# Reading a nanobody interface, mutation by mutation

The target was a DUF4352 domain-containing protein from Mycobacteriaceae, possibly a single domain of it, and the binder was a nanobody. All structures here were computed, and every change in binding is a prediction rather than a measurement. Residues are numbered sequentially along each chain, without an antibody numbering scheme.

Target: MRDGKFEFQVLGVERSATKPGIFSPDQAKGEFFIVKLRVTNIGDEARTFFASNQKLMIDGNKYEASNSLGDDSFMEEINPGLGIEAEAVFDIPPGAVPDELVCHDSAFSGGAHLAL

Starting design: EVQLVESGGGLVQPGGSLRLSCVGSGRIFSTSSMGWYRQAPGQEPEFLARIFRSGSTFYADSVKGRFTISRDLAKSTVYLQMDYLKPEDTAVYYCNAYLFGRFEYAWGQGTQVTVSS

The two are predicted to dock like this:
């Protein structure tokens, strides 16, 4: 799926009670839902991917990514024609079943809707 | 197994400079973001600087302009250049790497920096 200058592909999903923190894991308020992505720059200039631009939809509710600063996916510059594997991390109600991920190349883009 | 070893700490006078090194195993430096943190006794841990897979950097406001993170991929080493050191910079300094695919950090053992006359 494409949005702006990025192409997005869901590689898988995972759940965790914790995420990496400073010296010790951070606990989720509910549970962490982790979406693994391939992000490819299909444009002609370098462009930065930010996990915080990615949204998770559950029953009409929108969740923002809560990636840690130290996460590789927090911010990553991608040169034209290249891609990275990234993770978007969401704190959601335990046992909730997400409907889709809405992927963005910027805060102002319309979003690519990926079924989960 | 991922191993990170910090070095370069020591005693330095106020206004001085020090360069910390963090040596890691394998290709971790080209495939993972790397960062520096510190903790003084009785204080909360503090983020200092990070270098991402692309080479882009990010700094805490408290050290911006005085500290510089860099790396040498050929040597599997990340550095923290610390200039204009102050007594308040006294702490144990740690490097870390984000282990993509494991959803966890690897941490070094820490190196002591003491700024005193």
């Amino acid at each position: 799926m494409r949005d702006g200058k990025f192409e997005f592909q869901v590689l898988g999903v995972e759940r965790s009670a914790t995420k990496p923190g400073i010296f010790s894991p951070d606990q989720a308020k509910g549970e962490f839902f982790i979406v693994k992505l391939r992000v490819t720059n299909i444009g002609d200039e370098a462009r930065t991917f930010f996990a915080s631009n990615q949204k998770l939809m559950i029953d009409g509710n929108k969740y923002e990514a809560s990636n840690s600063l130290g996460d590789d996916s927090f911010m990553e510059e991608i040169n034209p024609g290249l891609g990275i594997e990234a993770e978007a991390v969401f704190d959601i109600p335990p046992g909730a079943v997400p409907d889709e991920l809405v992927c963005h190349d910027s805060a102002f883009s319309g979003g690519a809707h990926l079924a989960l | 197994e991922v191993q990170l070893v910090e070095s370069g700490g020591g005693l330095v006078q106020p206004g001085g400079s020090l360069r910390l090194s963090c040596v890691g195993s394998g290709r971790i430096f080209s495939t993972s973001s790397m960062g520096w943190y510190r903790q003084a006794p009785g204080q909360e841990p503090e983020f200092l600087a990070r270098i991402f897979r692309s080479g882009s950097t990010f700094y805490a406001d408290s050290v911006k302009g005085r500290f510089t993170i860099s790396r040498d991929l050929a040597k599997s080493t990340v550095y923290l250049q610390m200039d204009y050191l102050k007594p308040e910079d006294t702490a144990v300094y740690y490097c870390n790497a984000y282990l993509f695919g494991r959803f966890e950090y690897a941490w070094g053992q820490g190196t002591q920096v003491t700024v005193s006359s």

The starting design lay across two target loops and the neighbouring strands. Its framework residues Y37, P45, Y94 and W107 gathered around the target's I22 and F23. S33 in CDR1 hydrogen-bonded to the target's G70 and D72, while CDR2 followed the stretch from L69 to E77. CDR3 reached the target's K19–G21 loop and the strand carrying E87. Each variant was made from, and compared with, the best design so far, called the working design.

## 1. F29I

With F29I in CDR1, the modelled interface ranked about the same, and the mutation was not kept. Neither side chain made steady contact with the target, which probably explains the indifference, although hydrogen bonds to the target's G70 dropped out elsewhere.

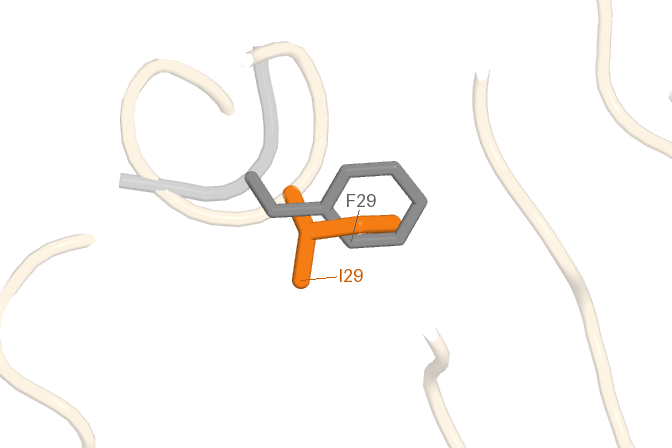
F29I, with no target residue near enough to draw; close-ups show old side chains in gray, new ones in orange and target residues in blue. The close-ups each come from a single predicted structure, whose polar contacts are dashed; a bond that most other predictions lack is treated as absent in the text.

## 2. F52Y

F52Y in CDR2 improved the modelled interface and entered the working design. Tyrosine preserved the ring's contacts with the target's F74 and M75 and added a hydrogen bond to the L69 backbone. The new hydroxyl apparently outweighed the loss of binder S33's bond to G70.

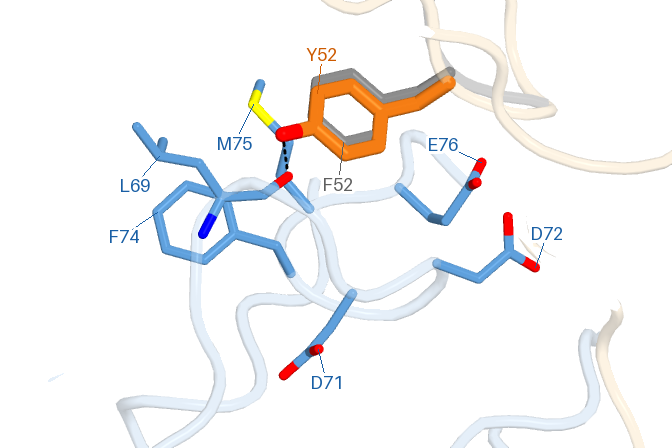
F52Y among target L69, D71, D72 and F74–E76.

## 3. Y98H

The CDR3 variant Y98H ranked far worse. Tyrosine had hydrogen-bonded to the target's E87, whereas histidine bonded to the D72 backbone, and binder S33 lost its own bond to D72. The shorter side chain probably could not span the distance to E87.

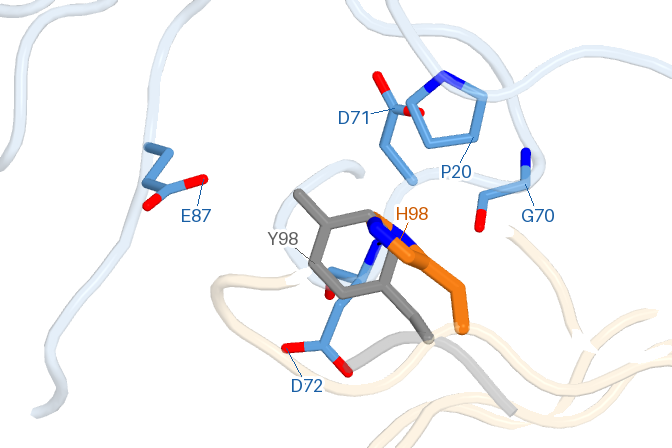
Y98H with target P20, G70–D72 and E87.

## 4. S54Y

S54Y in CDR2 left the ranking essentially unchanged and was set aside. Serine's hydrogen bonds to the target's E76 side chain and E77 backbone passed to binder S56, while the tyrosine reached target I84 and the E85 backbone. Binder R53 lost its salt bridge to E76 and S33 its bond to D72, so gains and losses seem to have cancelled.

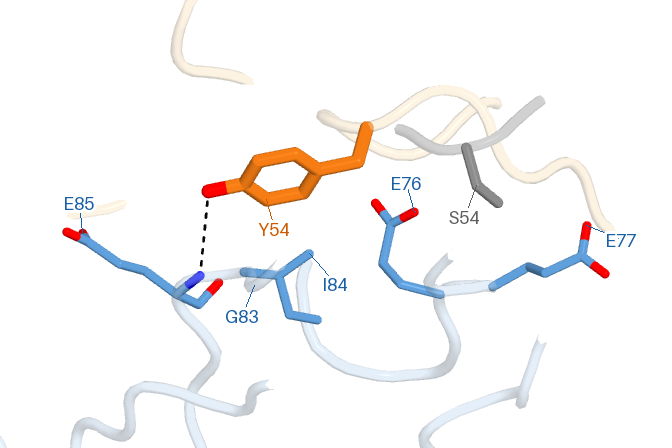
S54Y near target E76, E77 and G83–E85.

## 5. R50Q + S54Y + Y105R

The combination R50Q + S54Y + Y105R ranked better and became the working design. In CDR3, R105 kept the tyrosine's hydrogen bond to the target's G70 backbone, added one to G21 and formed a salt bridge with D71. Q50 still touched G70 but lacked arginine's hydrogen bond, and Y54 sat as in variant 4.

Since S54Y alone had been neutral, the other mutations probably mattered. A positive charge suits this acidic loop, but R105's share was not isolated.

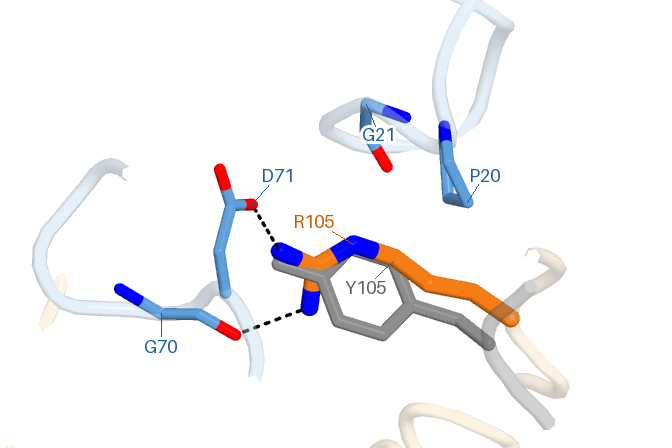
Y105R with target P20, G21, G70 and D71.

## 6. Y54A + S56L + F103E

Under Y54A + S56L + F103E, the modelled interface deteriorated sharply. The binder adopted a different pose, with L56 against the target's V13 and E103 close to the like-charged target E100. Losing the CDR2 contacts with E76 may have contributed, as may putting a charge where F103 had covered the target's P20, I34 and V89.

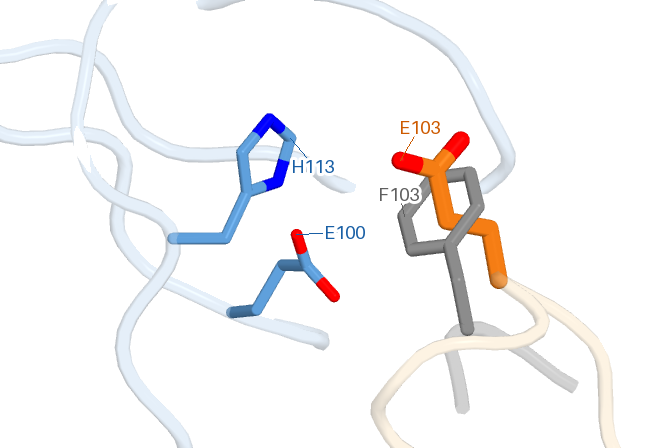
F103E near target E100 and H113, with the old binder laid onto the new pose.

## 7. Y52F + Y54S + F103P

Y52F + Y54S + F103P ranked far worse, and the binder could not be placed reliably. Y52F undid an earlier gain, Y54S removed the ring beside the target's I84, and proline both shrank position 103 and constrained the CDR3 backbone. Their separate effects could not be read.

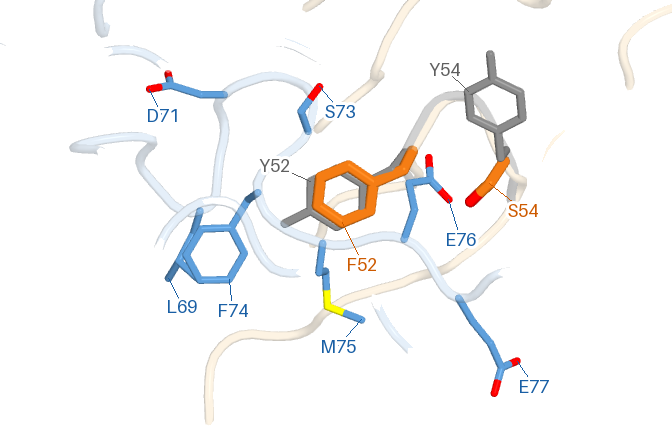
Y52F and Y54S laid onto the earlier pose, near target L69, D71 and S73–E77.

## 8. Y98R

Y98R made the modelled interface much worse. Arginine formed a salt bridge with the target's E87 but gave up tyrosine's contact with D72, and binder S33, F47 and F103 also lost contacts. Complementary charge apparently could not replace the fit of the ring.

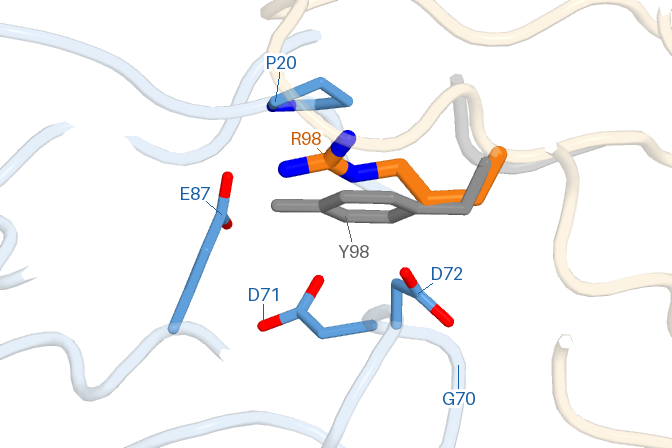
Y98R beside target P20, G70–D72 and E87.

## 9. F100Y + G101R

The modelled interface improved with F100Y + G101R, and both CDR3 mutations were carried forward. Y100 stayed against the target's D72 and E87 but no longer met E85 or A86. G101 had only grazed target K36, and R101 found no steady partner. These contacts do not explain the gain, although extra positive charge might suit an acidic surface.

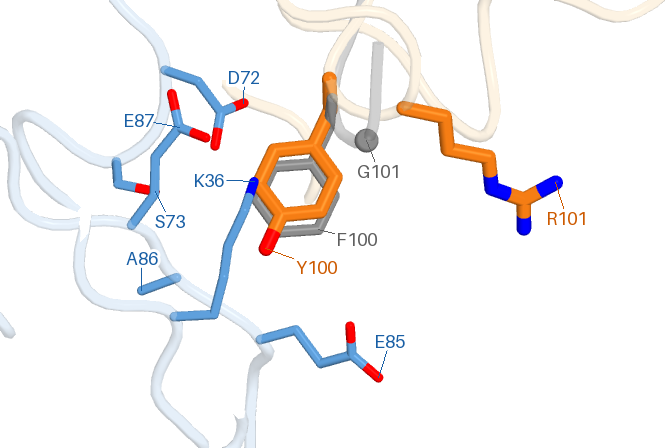
F100Y and G101R with target K36, D72, S73 and E85–E87.

## 10. Q50R + F103Y

Q50R + F103Y ranked far below the working design and yielded no dependable pose. Q50 had by now formed a hydrogen bond to the target's G70 backbone, and F103 had lain against K19, P20, I34 and E87. Because earlier designs had accommodated R50, suspicion falls on the added hydroxyl at 103, though it was not tested alone.

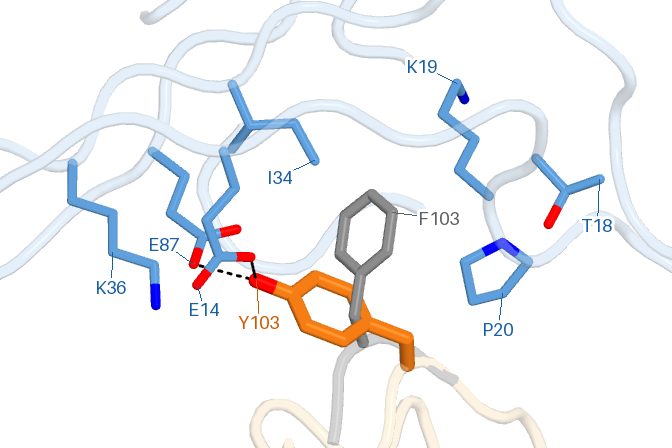
F103Y near target E14, T18–P20, I34, K36 and E87.

## 11. S33N

The modelled interface deteriorated with S33N in CDR1. Serine's hydrogen bond to the target's D72 gave way to one with the D71 backbone, and binder F47 and Q50 lost interactions with G70. The larger amide may have crowded this loop.

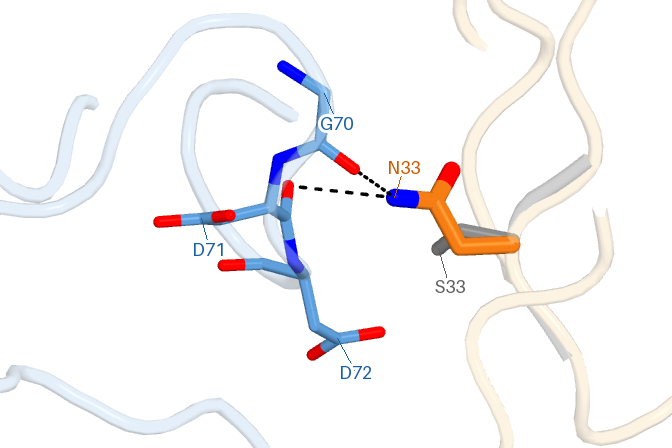
S33N against target G70–D72.

## 12. Y100L

Y100L ranked worse. Leucine touched the same target residues, D72 and E87, but the hydrogen bonds they had received from binder S33 and Y98 disappeared. The flat ring may have supported its neighbours in a way that a branched side chain could not.

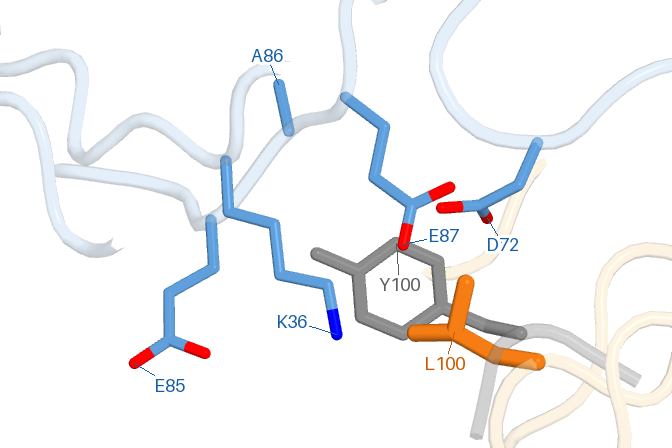
Y100L with target K36, D72 and E85–E87.

## 13. F58Y + F103L

Pairing F58Y with F103L gave a worse ranking. In CDR2, Y58 added the target's F74 to its contacts with L69 and M75. L103 kept target P20 and I34 but lost K19 and E87, and binder Y98 lost its bond to E87. Reduced coverage at 103 is a plausible cause, though F58Y cannot be excluded.

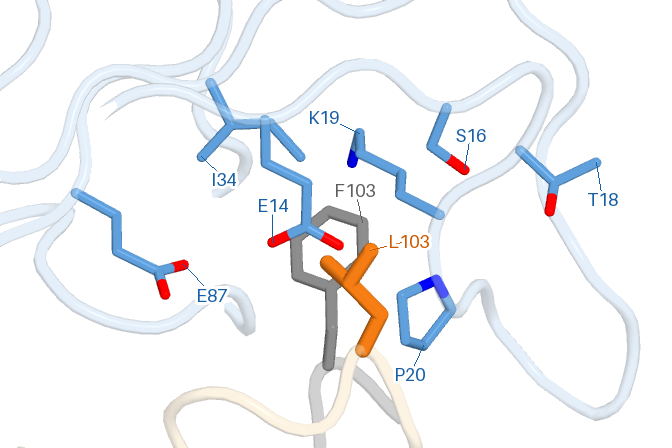
F103L among target E14, S16, T18–P20, I34 and E87.

## 14. Y52W + Y54L

With Y52W + Y54L, the modelled interface deteriorated greatly. Both positions left the region around the target's E76, with W52 meeting target V13, F33, P98 and L116, and L54 meeting L11. Tryptophan may have been too bulky for the original site, but the two mutations were not separated.

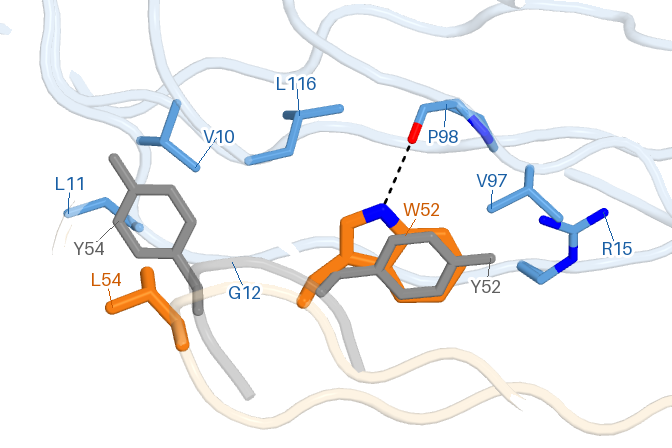
Y52W and Y54L near target V10–G12, R15, V97, P98 and L116, with the old binder laid onto the new pose.

## 15. Y98F

Y98F ranked worse. Phenylalanine retained the contacts with the target's P20, D71 and D72, losing only the hydrogen bond to E87. This clean comparison suggests that the hydroxyl itself mattered, while the larger losses with histidine and arginine suggest that the ring's shape did too.

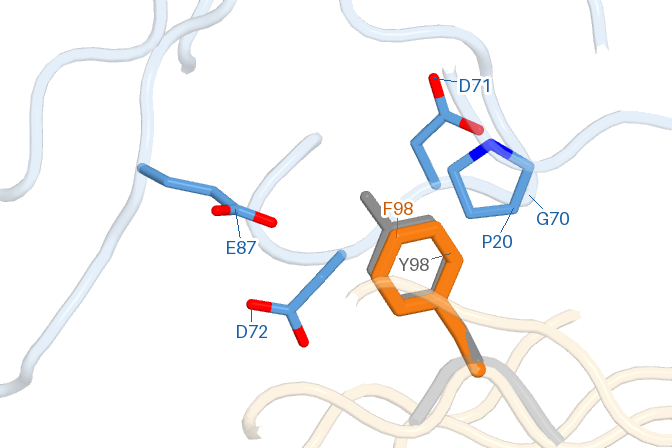
Y98F with target P20, G70–D72 and E87.

## 16. Y52F + R105Y

The double reversion Y52F + R105Y ranked far worse, leaving the pose uncertain. It removed the groups that had bonded to the target's L69 backbone and paired with D71. Both old residues had been accommodated in the starting design, so their effect seems to have depended on the surrounding sequence.

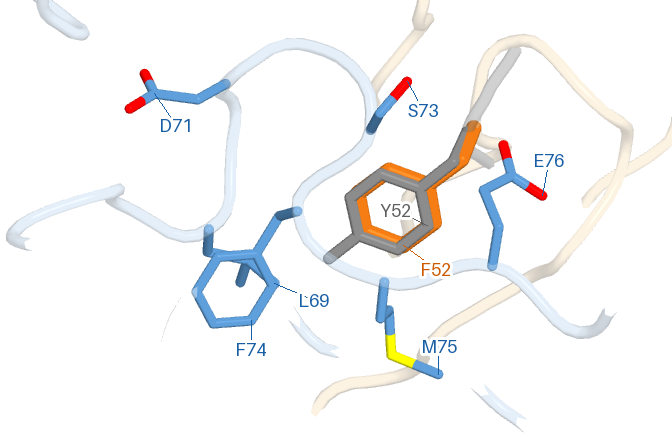
Y52F beside target L69, D71 and S73–E76.

## 17. R53Q + E104F + R105K

A large deterioration followed R53Q + E104F + R105K, and no trustworthy pose emerged. The arginines had formed salt bridges with the target's D72 and D71 and also bonded to its backbone, whereas E104 had only brushed P20. Glutamine lacks the charge and lysine the broad hydrogen-bonding head, so the arginine replacements are the likelier causes.

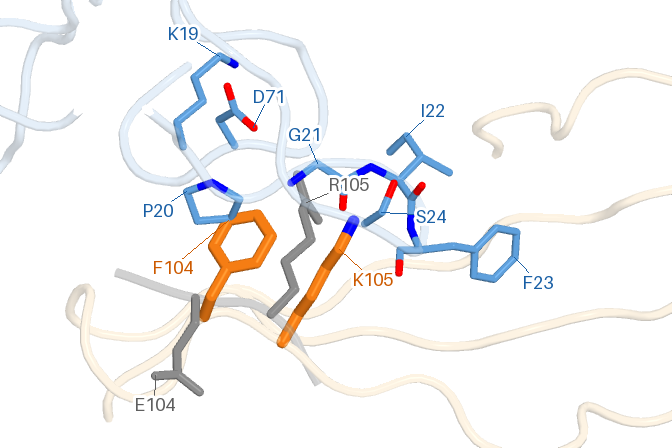
R105K and E104F laid onto the earlier pose, near target K19–S24 and D71.

## 18. Y52Q + Y100Q + F103Y

Y52Q + Y100Q + F103Y ranked much worse. Q52 bonded to the target's D71 and M75 backbone, and Q100 to E87, but the ring contacts at both positions were gone. Y103 kept target K19, P20 and I34 while losing E87. The new hydrogen bonds apparently could not make up for the lost packing.

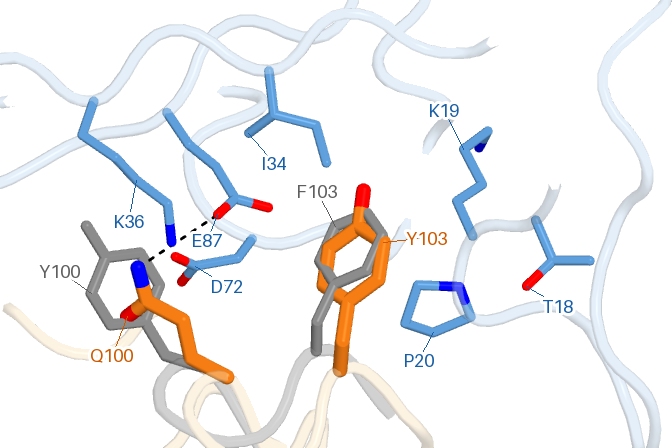
F103Y and Y100Q with target T18–P20, I34, K36, D72 and E87.

## 19. R53K + Y54I

The modelled interface deteriorated heavily with R53K + Y54I, and the binder's position was unresolved. R53 had linked the target's D72 to the E85 backbone, which lysine may do poorly despite its charge. Isoleucine replaced the ring beside target E76 and I84, and its branching may also have strained the loop.

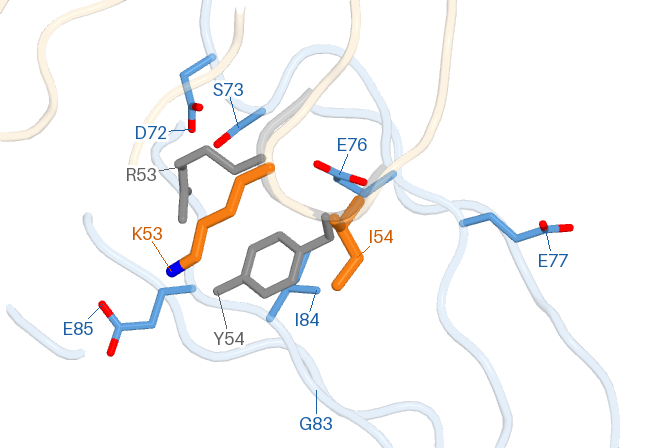
Y54I and R53K laid onto the earlier pose, near target D72, S73, E76, E77 and G83–E85.

## The final design and what the target wants

The best design overall was variant 9, carrying R50Q + F52Y + S54Y + F100Y + G101R + Y105R. It ranked far better than the start, and its interface was predicted with confidence.

Final design: EVQLVESGGGLVQPGGSLRLSCVGSGRIFSTSSMGWYRQAPGQEPEFLAQIYRYGSTFYADSVKGRFTISRDLAKSTVYLQMDYLKPEDTAVYYCNAYLYRRFERAWGQGTQVTVSS

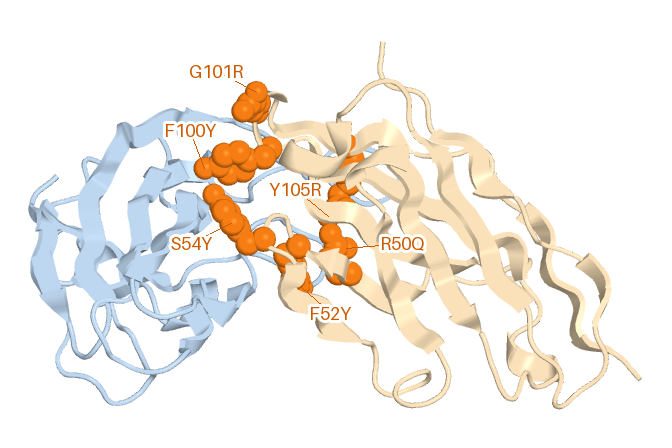
The final complex, with the target pale blue, the binder pale orange and side chains that differ from the start as orange spheres.

The predictions favored tyrosine at binder positions 52 and 98, where a ring lay against the target and a hydroxyl could reach the L69 backbone or E87. They preferred small, polar serine to asparagine at 33, and tyrosine to leucine at 100, both beside the target's D72.

With less certainty, since these positions changed only alongside others, they favored arginines at 53 and 105 facing target D72 and D71, and phenylalanine at 103 over target P20 and I34. Binder Y54 and S56 flanked target E76, though Y54 brought no gain alone. The framework contacts with target I22 and F23 persisted but were never tested.

The predictions argued against trading these fitted rings for smaller or flexible side chains, and against assuming that any positive charge will serve. On this acidic surface, they favored charges and hydrogen bonds that came with the packing intact.